The target was a DUF7768 domain-containing protein from Campylobacter.

Target sequence: MAKLVFVSTPYASIKCKDRDKNYIAKNIALEACHQVRLNGYEPISPVLAWMDVYSELEREKVMKNCEELMRACRYYYFYPCEFSQNSKGMAYERKIARELGVTELKFSIFD

Starting nanobody, numbered sequentially along the chain: QVQLQESGGGLVQPGGSLRLSCAASGTTFRMRFVGWYRQAPGKERELVASIGLAGALYYAESVEGRFTISRDNVKNTLYLQMNSLKPEDTAMYYCRDFIRGSWGQGTQVTVSS

Co-folded model of the target and the binder:
């Protein structure tokens, strides 16, 4: 049985130069996916999947894609970093997960 | 909380070398996504080099081939080896932990004849 996990990480809430934002967002998403794998689950990250595919003008389409992806996931993971608390995208994803009954996984990322 | 402390800055002539260190203190904290920024007078901070979780390295074009980032997980210390220094490398250098959003207080590097 697939233990597929929606990996929720920040993008728009990362305030810096655009080039650095994409690099930072990608690495945060990779770190979050690594934590999911270390705990025996299978990650899928909207940031890694669509950051280089859609423009900022297509944000609503990406949000709709995220809703469809969430329906296919058994779990979701809200990655706790400094940019996460002010992320409207992550807050929306958490809201959708709760409406759909998708279970939130929590892992310690600090030793 | 984790505290980051930079050291190793100083005054050096062009072509010289410096090695910056960033020590992390606090509870059992590991540096997982970490890097170096610099800020020259009148400019914004810029990312100079970083190490991602899987060891992926990033270097700004202006420093590639001259600077080397590394990390010692036992000592929980991040390093920046700076070779072939140029006057345009003059800046305050900051260590950052991207996961916690922590910054050090900075160490000054001045490259001048």
């Amino acid at each position: 049985m697939a233990k597929l996990v929606f990996v929720s990480t920040p993008y728009a809430s990362i305030k810096c130069k655009d080039r650095d934002k994409n690099y930072i967002a990608k690495n945060i998403a990779l770190e979050a996916c690594h934590q999911v794998r270390l705990n025996g689950y299978e990650p899928i990250s909207p940031v890694l999947a669509w950051m280089d595919v859609y423009s900022e003008l297509e944000r609503e389409k990406v949000m709709k894609n995220c809703e469809e992806l969430m329906r296919a996931c058994r779990y979701y993971y809200f990655y706790p970093c400094e940019f996460s608390q002010n992320s409207k995208g992550m807050a929306y994803e958490r809201k959708i997960a709760r409406e759909l009954g998708v279970t939130e996984l929590k892992f310690s990322i600090f030793d | 909380q984790v505290q980051l402390q930079e050291s190793g800055g100083g005054l050096v002539q062009p072509g010289g070398s410096l090695r910056l260190s960033c020590a992390a203190s606090g509870t059992t904290f590991r540096m997982r996504f970490v890097g170096w920024y610099r800020q020259a007078p009148g400019k914004e901070r810029e990312l100079v080099a970083s190490i991602g979780l899987a060891g992926a390295l990033y270097y700004a074009e202006s420093v590639e081939g001259r600077f080397t980032i590394s990390r010692d997980n036992v000592k929980n210390t991040l390093y920046l080896q700076m070779n072939s220094l140029k006057p345009e490398d003059t800046a305050m250098y900051y260590c950052r932990d991207f996961i916690r959003g922590s910054w050090g207080q900075g160490t000054q590097v001045t490259v001048s004849s």

All structures and outcomes described here were predicted by a model, and none was measured in an experiment.

The first step was F29->S in the binder's CDR1, where the phenylalanine only grazed the target's D111. The predicted effect was neutral, and the starting design remained the reference. The variant could not be placed confidently on the target, but such a marginal contact probably left little to lose.

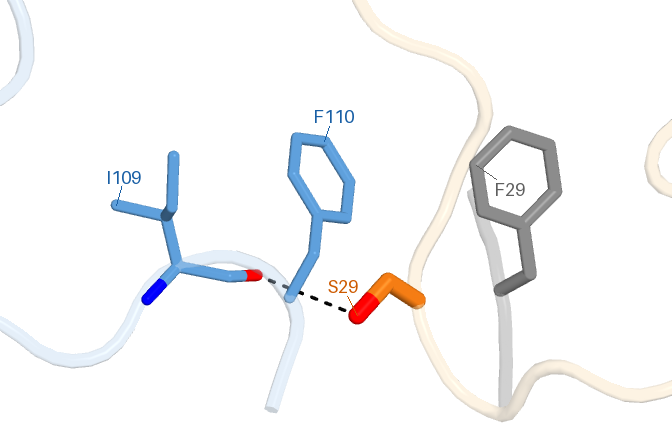
F29->S is shown near target I109 and F110, with the old side chain in gray, the new one in orange and target residues in blue. Each close-up shows one of several predicted models, with close polar atoms joined by dashes; some don't hold up in repeat predictions, and the text doesn't count them.

In the second step, R32->V replaced a CDR1 arginine that formed a salt bridge with the target's E31. This too was neutral in the prediction, and it was not kept. No reliable pose emerged, but since valine cannot pair with a carboxylate, the bridge appeared dispensable in this background.

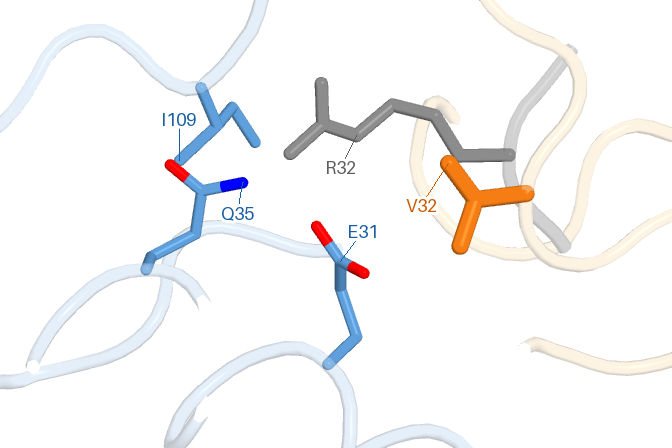
R32->V is shown with target E31, Q35 and I109.

The third step, F33->H, changed a CDR1 ring that lay against the target's helical residues Y23, I24, N27 and I28. Its predicted effect was negative. The variant's position was uncertain, though a smaller, more polar ring would plausibly suit this largely nonpolar patch less well.

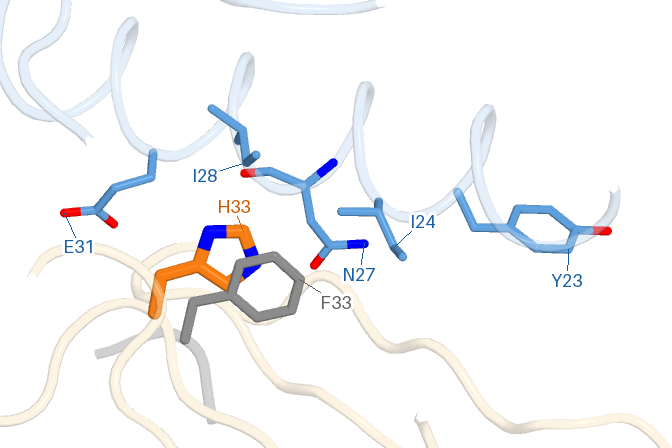
F33->H is shown with target Y23, I24, N27, I28 and E31.

R32->S + G52->Q + Y58->V made up the fourth step. Besides the bridging arginine, it altered two CDR2 residues: G52, which brushed the target's N27, and Y58, which hydrogen-bonded to the target's R19 and rested on R19 and Y23. The combination had a negative predicted effect. Without a dependable pose, the cost could not be traced to any one mutation.

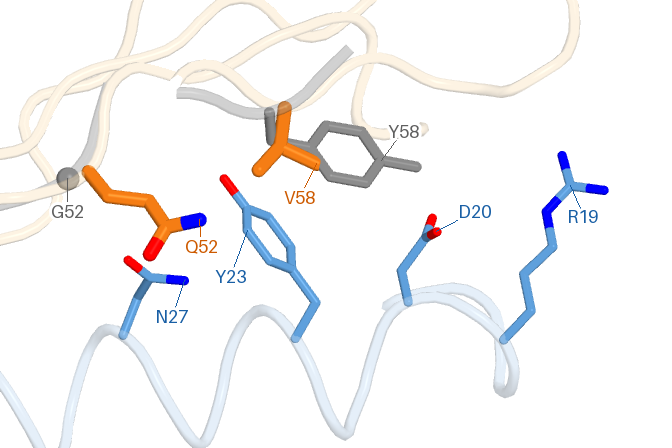
Y58->V and G52->Q are shown with target R19, D20, Y23 and N27.

The fifth step, F98->A, removed a CDR3 ring that packed against the target's I24. The model returned a negative effect and no clear placement. A methyl group was probably too small to cover the isoleucine as phenylalanine had.

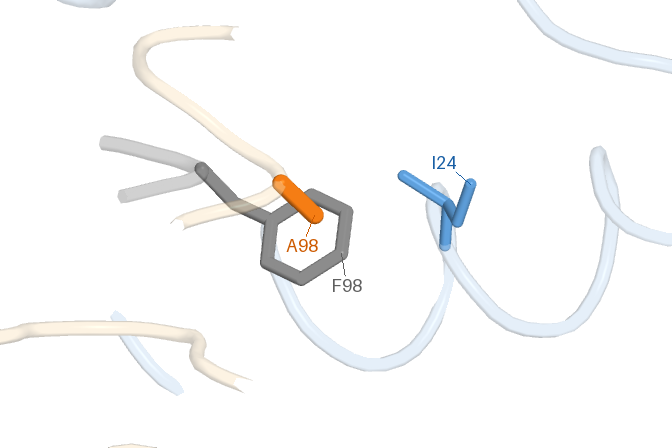
F98->A is shown beside target I24.

In the sixth step, F33->L + G52->S + G101->I changed the ring on the helical patch and two glycines, which made faint contact with the target's N27 and E82, respectively. The net predicted effect was neutral, so the reference stood. The pose was unresolved. Leucine may have supplied enough nonpolar bulk at position 33, or the other mutations may have offset a loss.

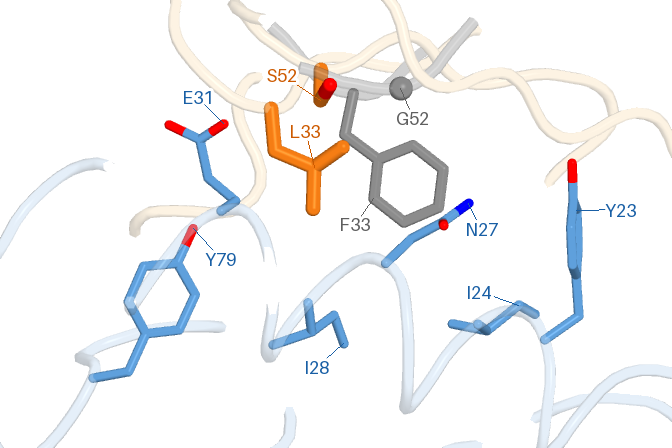
F33->L and G52->S are shown with target Y23, I24, N27, I28, E31 and Y79.

The seventh step, F33->G + R96->H + F98->N, replaced both rings that met the target's I24, along with a CDR3 arginine salt-bridged to the target's E82. Together they had a negative predicted effect, and no trustworthy complex resulted. Lost nonpolar packing and a weakened charge pair were both plausible causes.

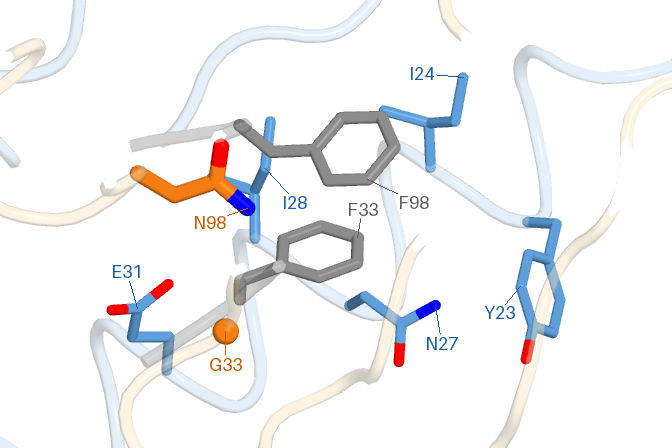
F33->G and F98->N are shown with target Y23, I24, N27, I28 and E31.

For the eighth step, the mutations were T28->Y + F33->V + R100->S. In the binder, T28 lay just within reach of the target's D111, F33 covered the helical patch, and R100 in CDR3 leaned on the target's F110. The predicted effect was negative. Valine may have underfilled the space left by F33, but the pose was uncertain and the mutations could not be separated.

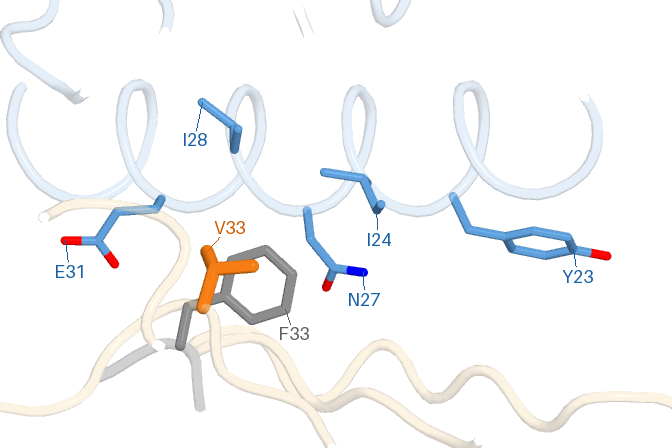
F33->V is shown with target Y23, I24, N27, I28 and E31.

The ninth step made Y58->K alone, at the tyrosine that engaged the target's R19 and Y23. The predicted effect was positive, and this variant became the reference. Lysine kept the packing on Y23 and gave up the contacts with R19, while the binder's I99 gained a backbone-to-backbone hydrogen bond with the target's E82. A long, flexible side chain may have preserved the useful contact while letting the binder settle differently.

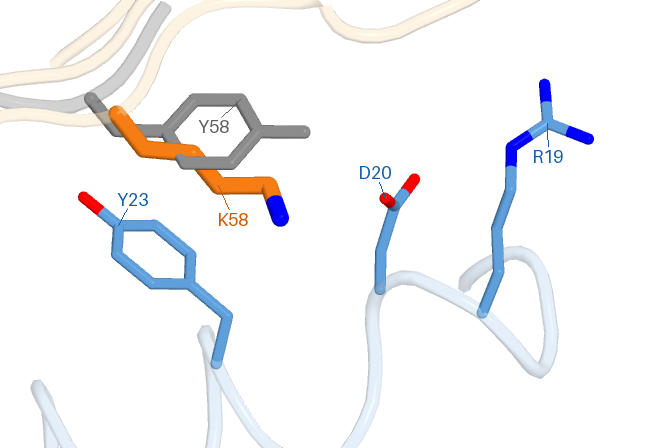
Y58->K is shown with target R19, D20 and Y23.

The tenth step introduced F33->I, with the phenylalanine still lying on the target's Y23, I24, N27 and I28. A strongly negative effect was predicted, and the variant could not be positioned with confidence. Hydrophobicity alone was apparently insufficient. Isoleucine, like valine, branches next to the backbone and may have fitted the patch less well than phenylalanine or leucine.

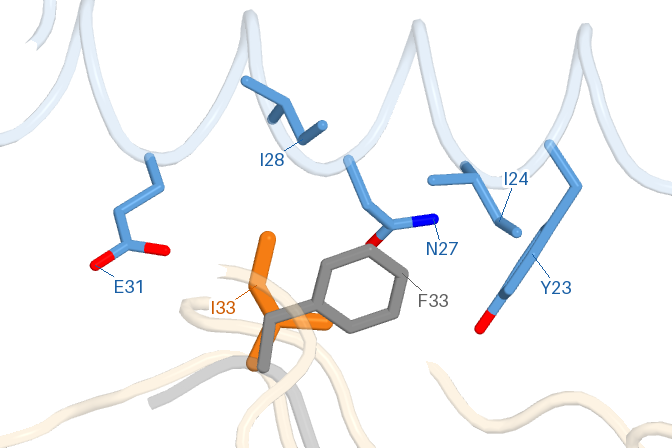
F33->I is shown with target Y23, I24, N27, I28 and E31.

The eleventh step was S50->F + L53->T + F98->R. In CDR2, S50 hydrogen-bonded to and packed against the target's Y23, and L53 rested on the target's E31 and H34, while F98 in CDR3 covered the target's I24. The predicted effect was strongly negative, with no credible pose. Crowding at Y23 or a charge against I24 could each have contributed.

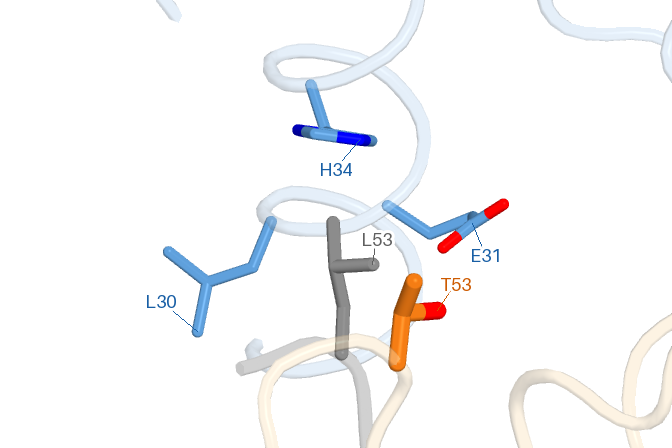
L53->T is shown with target L30, E31 and H34, the variant laid onto the earlier design's pose.

In the twelfth step, R100->I replaced the arginine lying against the target's F110. It had a positive predicted effect and was carried forward as the new reference. The isoleucine itself only skimmed the target's E82, but contacts changed elsewhere. The binder's T28 formed a backbone-to-backbone hydrogen bond with the target's D111, and its R32 packed on the target's I109 and hydrogen-bonded to that residue's backbone. The binder's R32 and L53 stopped packing on the target's E31, as did S50 on the target's Y23. The benefit therefore seemed indirect, perhaps arising from closer engagement of CDR1 with the target's C-terminal tail.

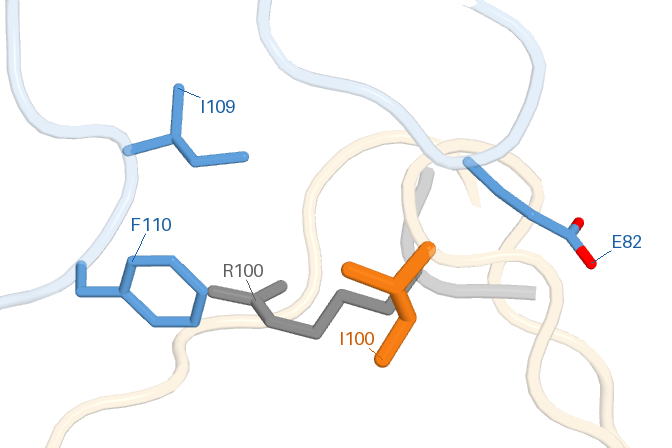
R100->I is shown with target E82, I109 and F110.

The thirteenth step, R32->W, replaced the arginine that now held the target's I109. Here the predicted effect was strongly negative. No pose was reliable, but a broad, rigid indole may have crowded the site or failed to reproduce the hydrogen bond. Valine had been tolerated earlier, before that contact existed.

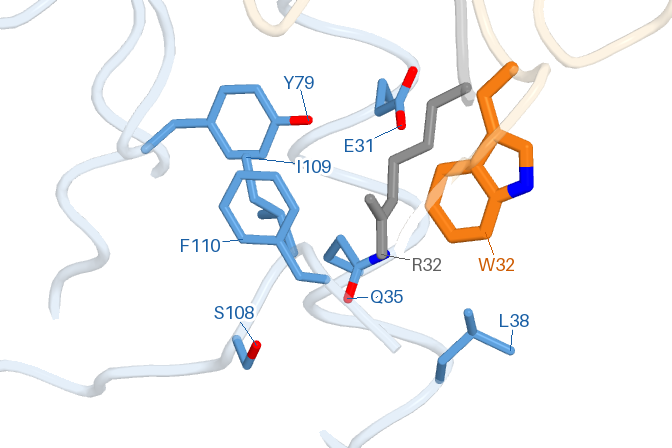
R32->W is shown with target residues including E31, Y79, I109 and F110.

The fourteenth step combined T28->V + R30->S + A54->Y. The binder's T28 shared a backbone hydrogen bond with the target's D111, and its R30 had no consistent partner. A54 in CDR2 nestled against the target's L30, E31 and H34, with a backbone hydrogen bond to E31. The predicted effect proved negative. Afterwards V28 only grazed the target's F110, S30 still had no partner, and Y54 scarcely reached the target's H34. The binder's R32 swapped packing on I109 for packing and a salt bridge with E31, and its S50 packed on Y23 again, but its F33 and L53 lost contacts with E31. Tyrosine may have been too large for alanine's niche, although it was never tested alone.

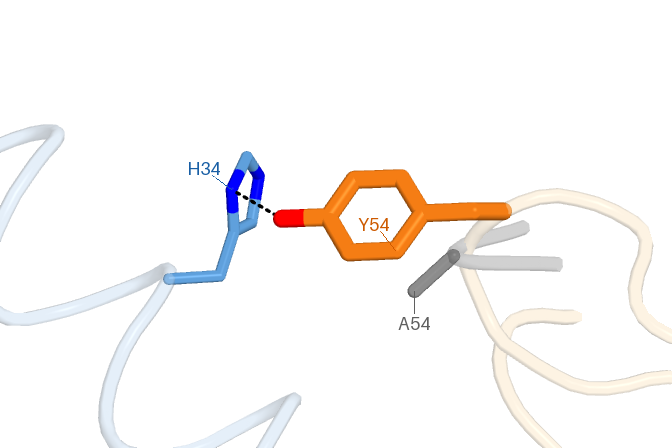
A54->Y is shown beside target H34, the old binder laid onto the new pose.

The fifteenth step was F29->S + L53->V + I100->R. In the reference, F29 packed on the target's F110, L53 made a backbone hydrogen bond to the target's E31, and I100 lightly touched the target's E82. With a positive predicted effect, the variant became the reference. The pose shifted: V53 packed on the target's N27, L30 and E31, with a backbone hydrogen bond to N27, while R100 returned to F110 and S29 just reached D111. The binder's R32 left the target's I109 to bridge to E31 and pack on E31 and H34, and T28 lost its backbone-to-backbone bond with D111. The compact valine may have let CDR2 sit closer to the helix, but its contribution was not isolated.

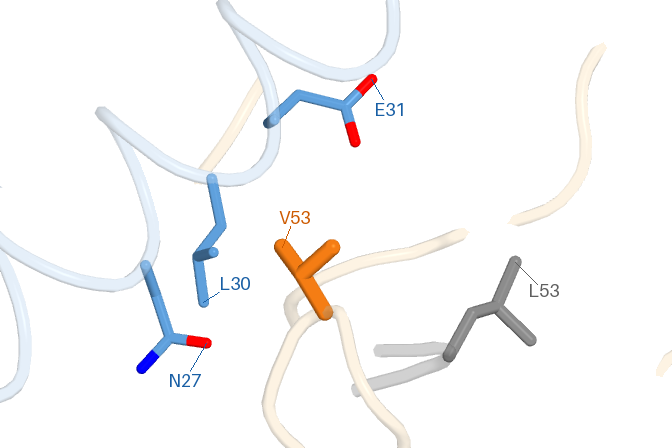
L53->V is shown with target N27, L30 and E31, the old binder laid onto the new pose.

In the sixteenth step, S50->V + K58->Y + I99->Y changed two residues that packed on the target's Y23, the serine also hydrogen-bonding to it, and a CDR3 isoleucine that lay on the target's E31. The outcome was a strongly negative predicted effect. The variant had no well-defined pose, but it had lost the serine hydroxyl, reversed an earlier favorable mutation and added bulk beside E31, any of which might have mattered.

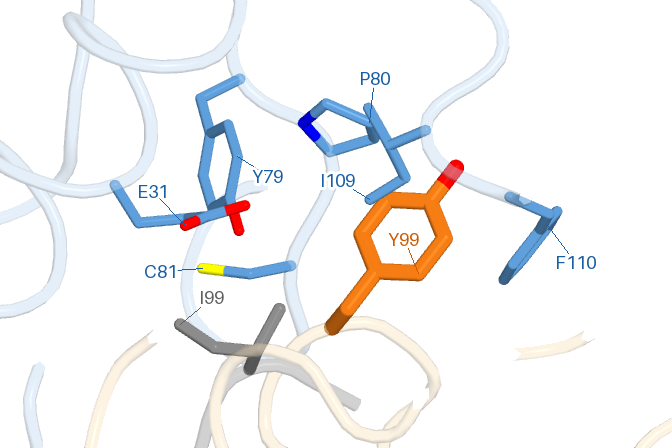
I99->Y is shown with target residues including E31, Y79 and F110.

The best design came from the fifteenth step and differed from the start by F29->S + L53->V + Y58->K, position 100 having returned to arginine. It was predicted to be far better than the starting nanobody, with moderate confidence in the modelled interface.

Final sequence: QVQLQESGGGLVQPGGSLRLSCAASGTTSRMRFVGWYRQAPGKERELVASIGVAGALKYAESVEGRFTISRDNVKNTLYLQMNSLKPEDTAMYYCRDFIRGSWGQGTQVTVSS

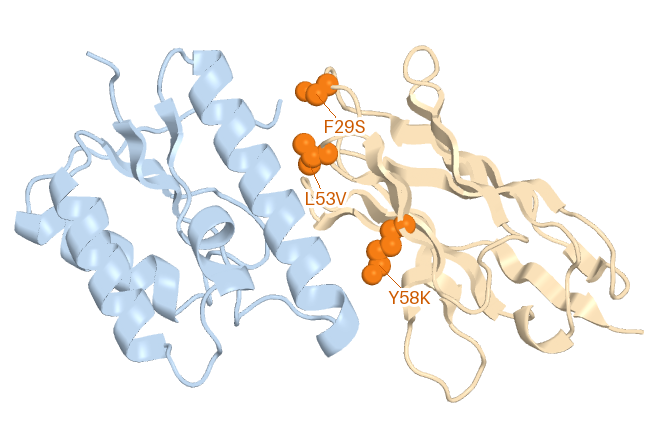
The whole final complex is shown with the target in pale blue, the binder in pale orange and the side chains that differ from the start as orange spheres.

Overall, the predictions favored nonpolar cover for the target's Y23, I24 and N27, with phenylalanine at binder positions 33 and 98 having the clearest support. Around the target's Y23, they favored lysine over tyrosine at binder position 58, alongside a small hydrogen-bonding S50 and the framework residue L47, which also packed on the target's D20. Near the target's L30 and E31, the preferred design had compact side chains at positions 53 and 54 and isoleucine at 99, although the evidence came from combined mutations.

At the edges, the binder's R32 and R96 paired with the target's E31 and E82, and its T28 hydrogen-bonded to the target's D111. The R32 bridge did not appear essential, and position 100 accepted arginine or isoleucine depending on context. The predictions argued against histidine or isoleucine at binder position 33, alanine at 98 and tryptophan at 32, and more tentatively against large rings at 50, 54 and 99.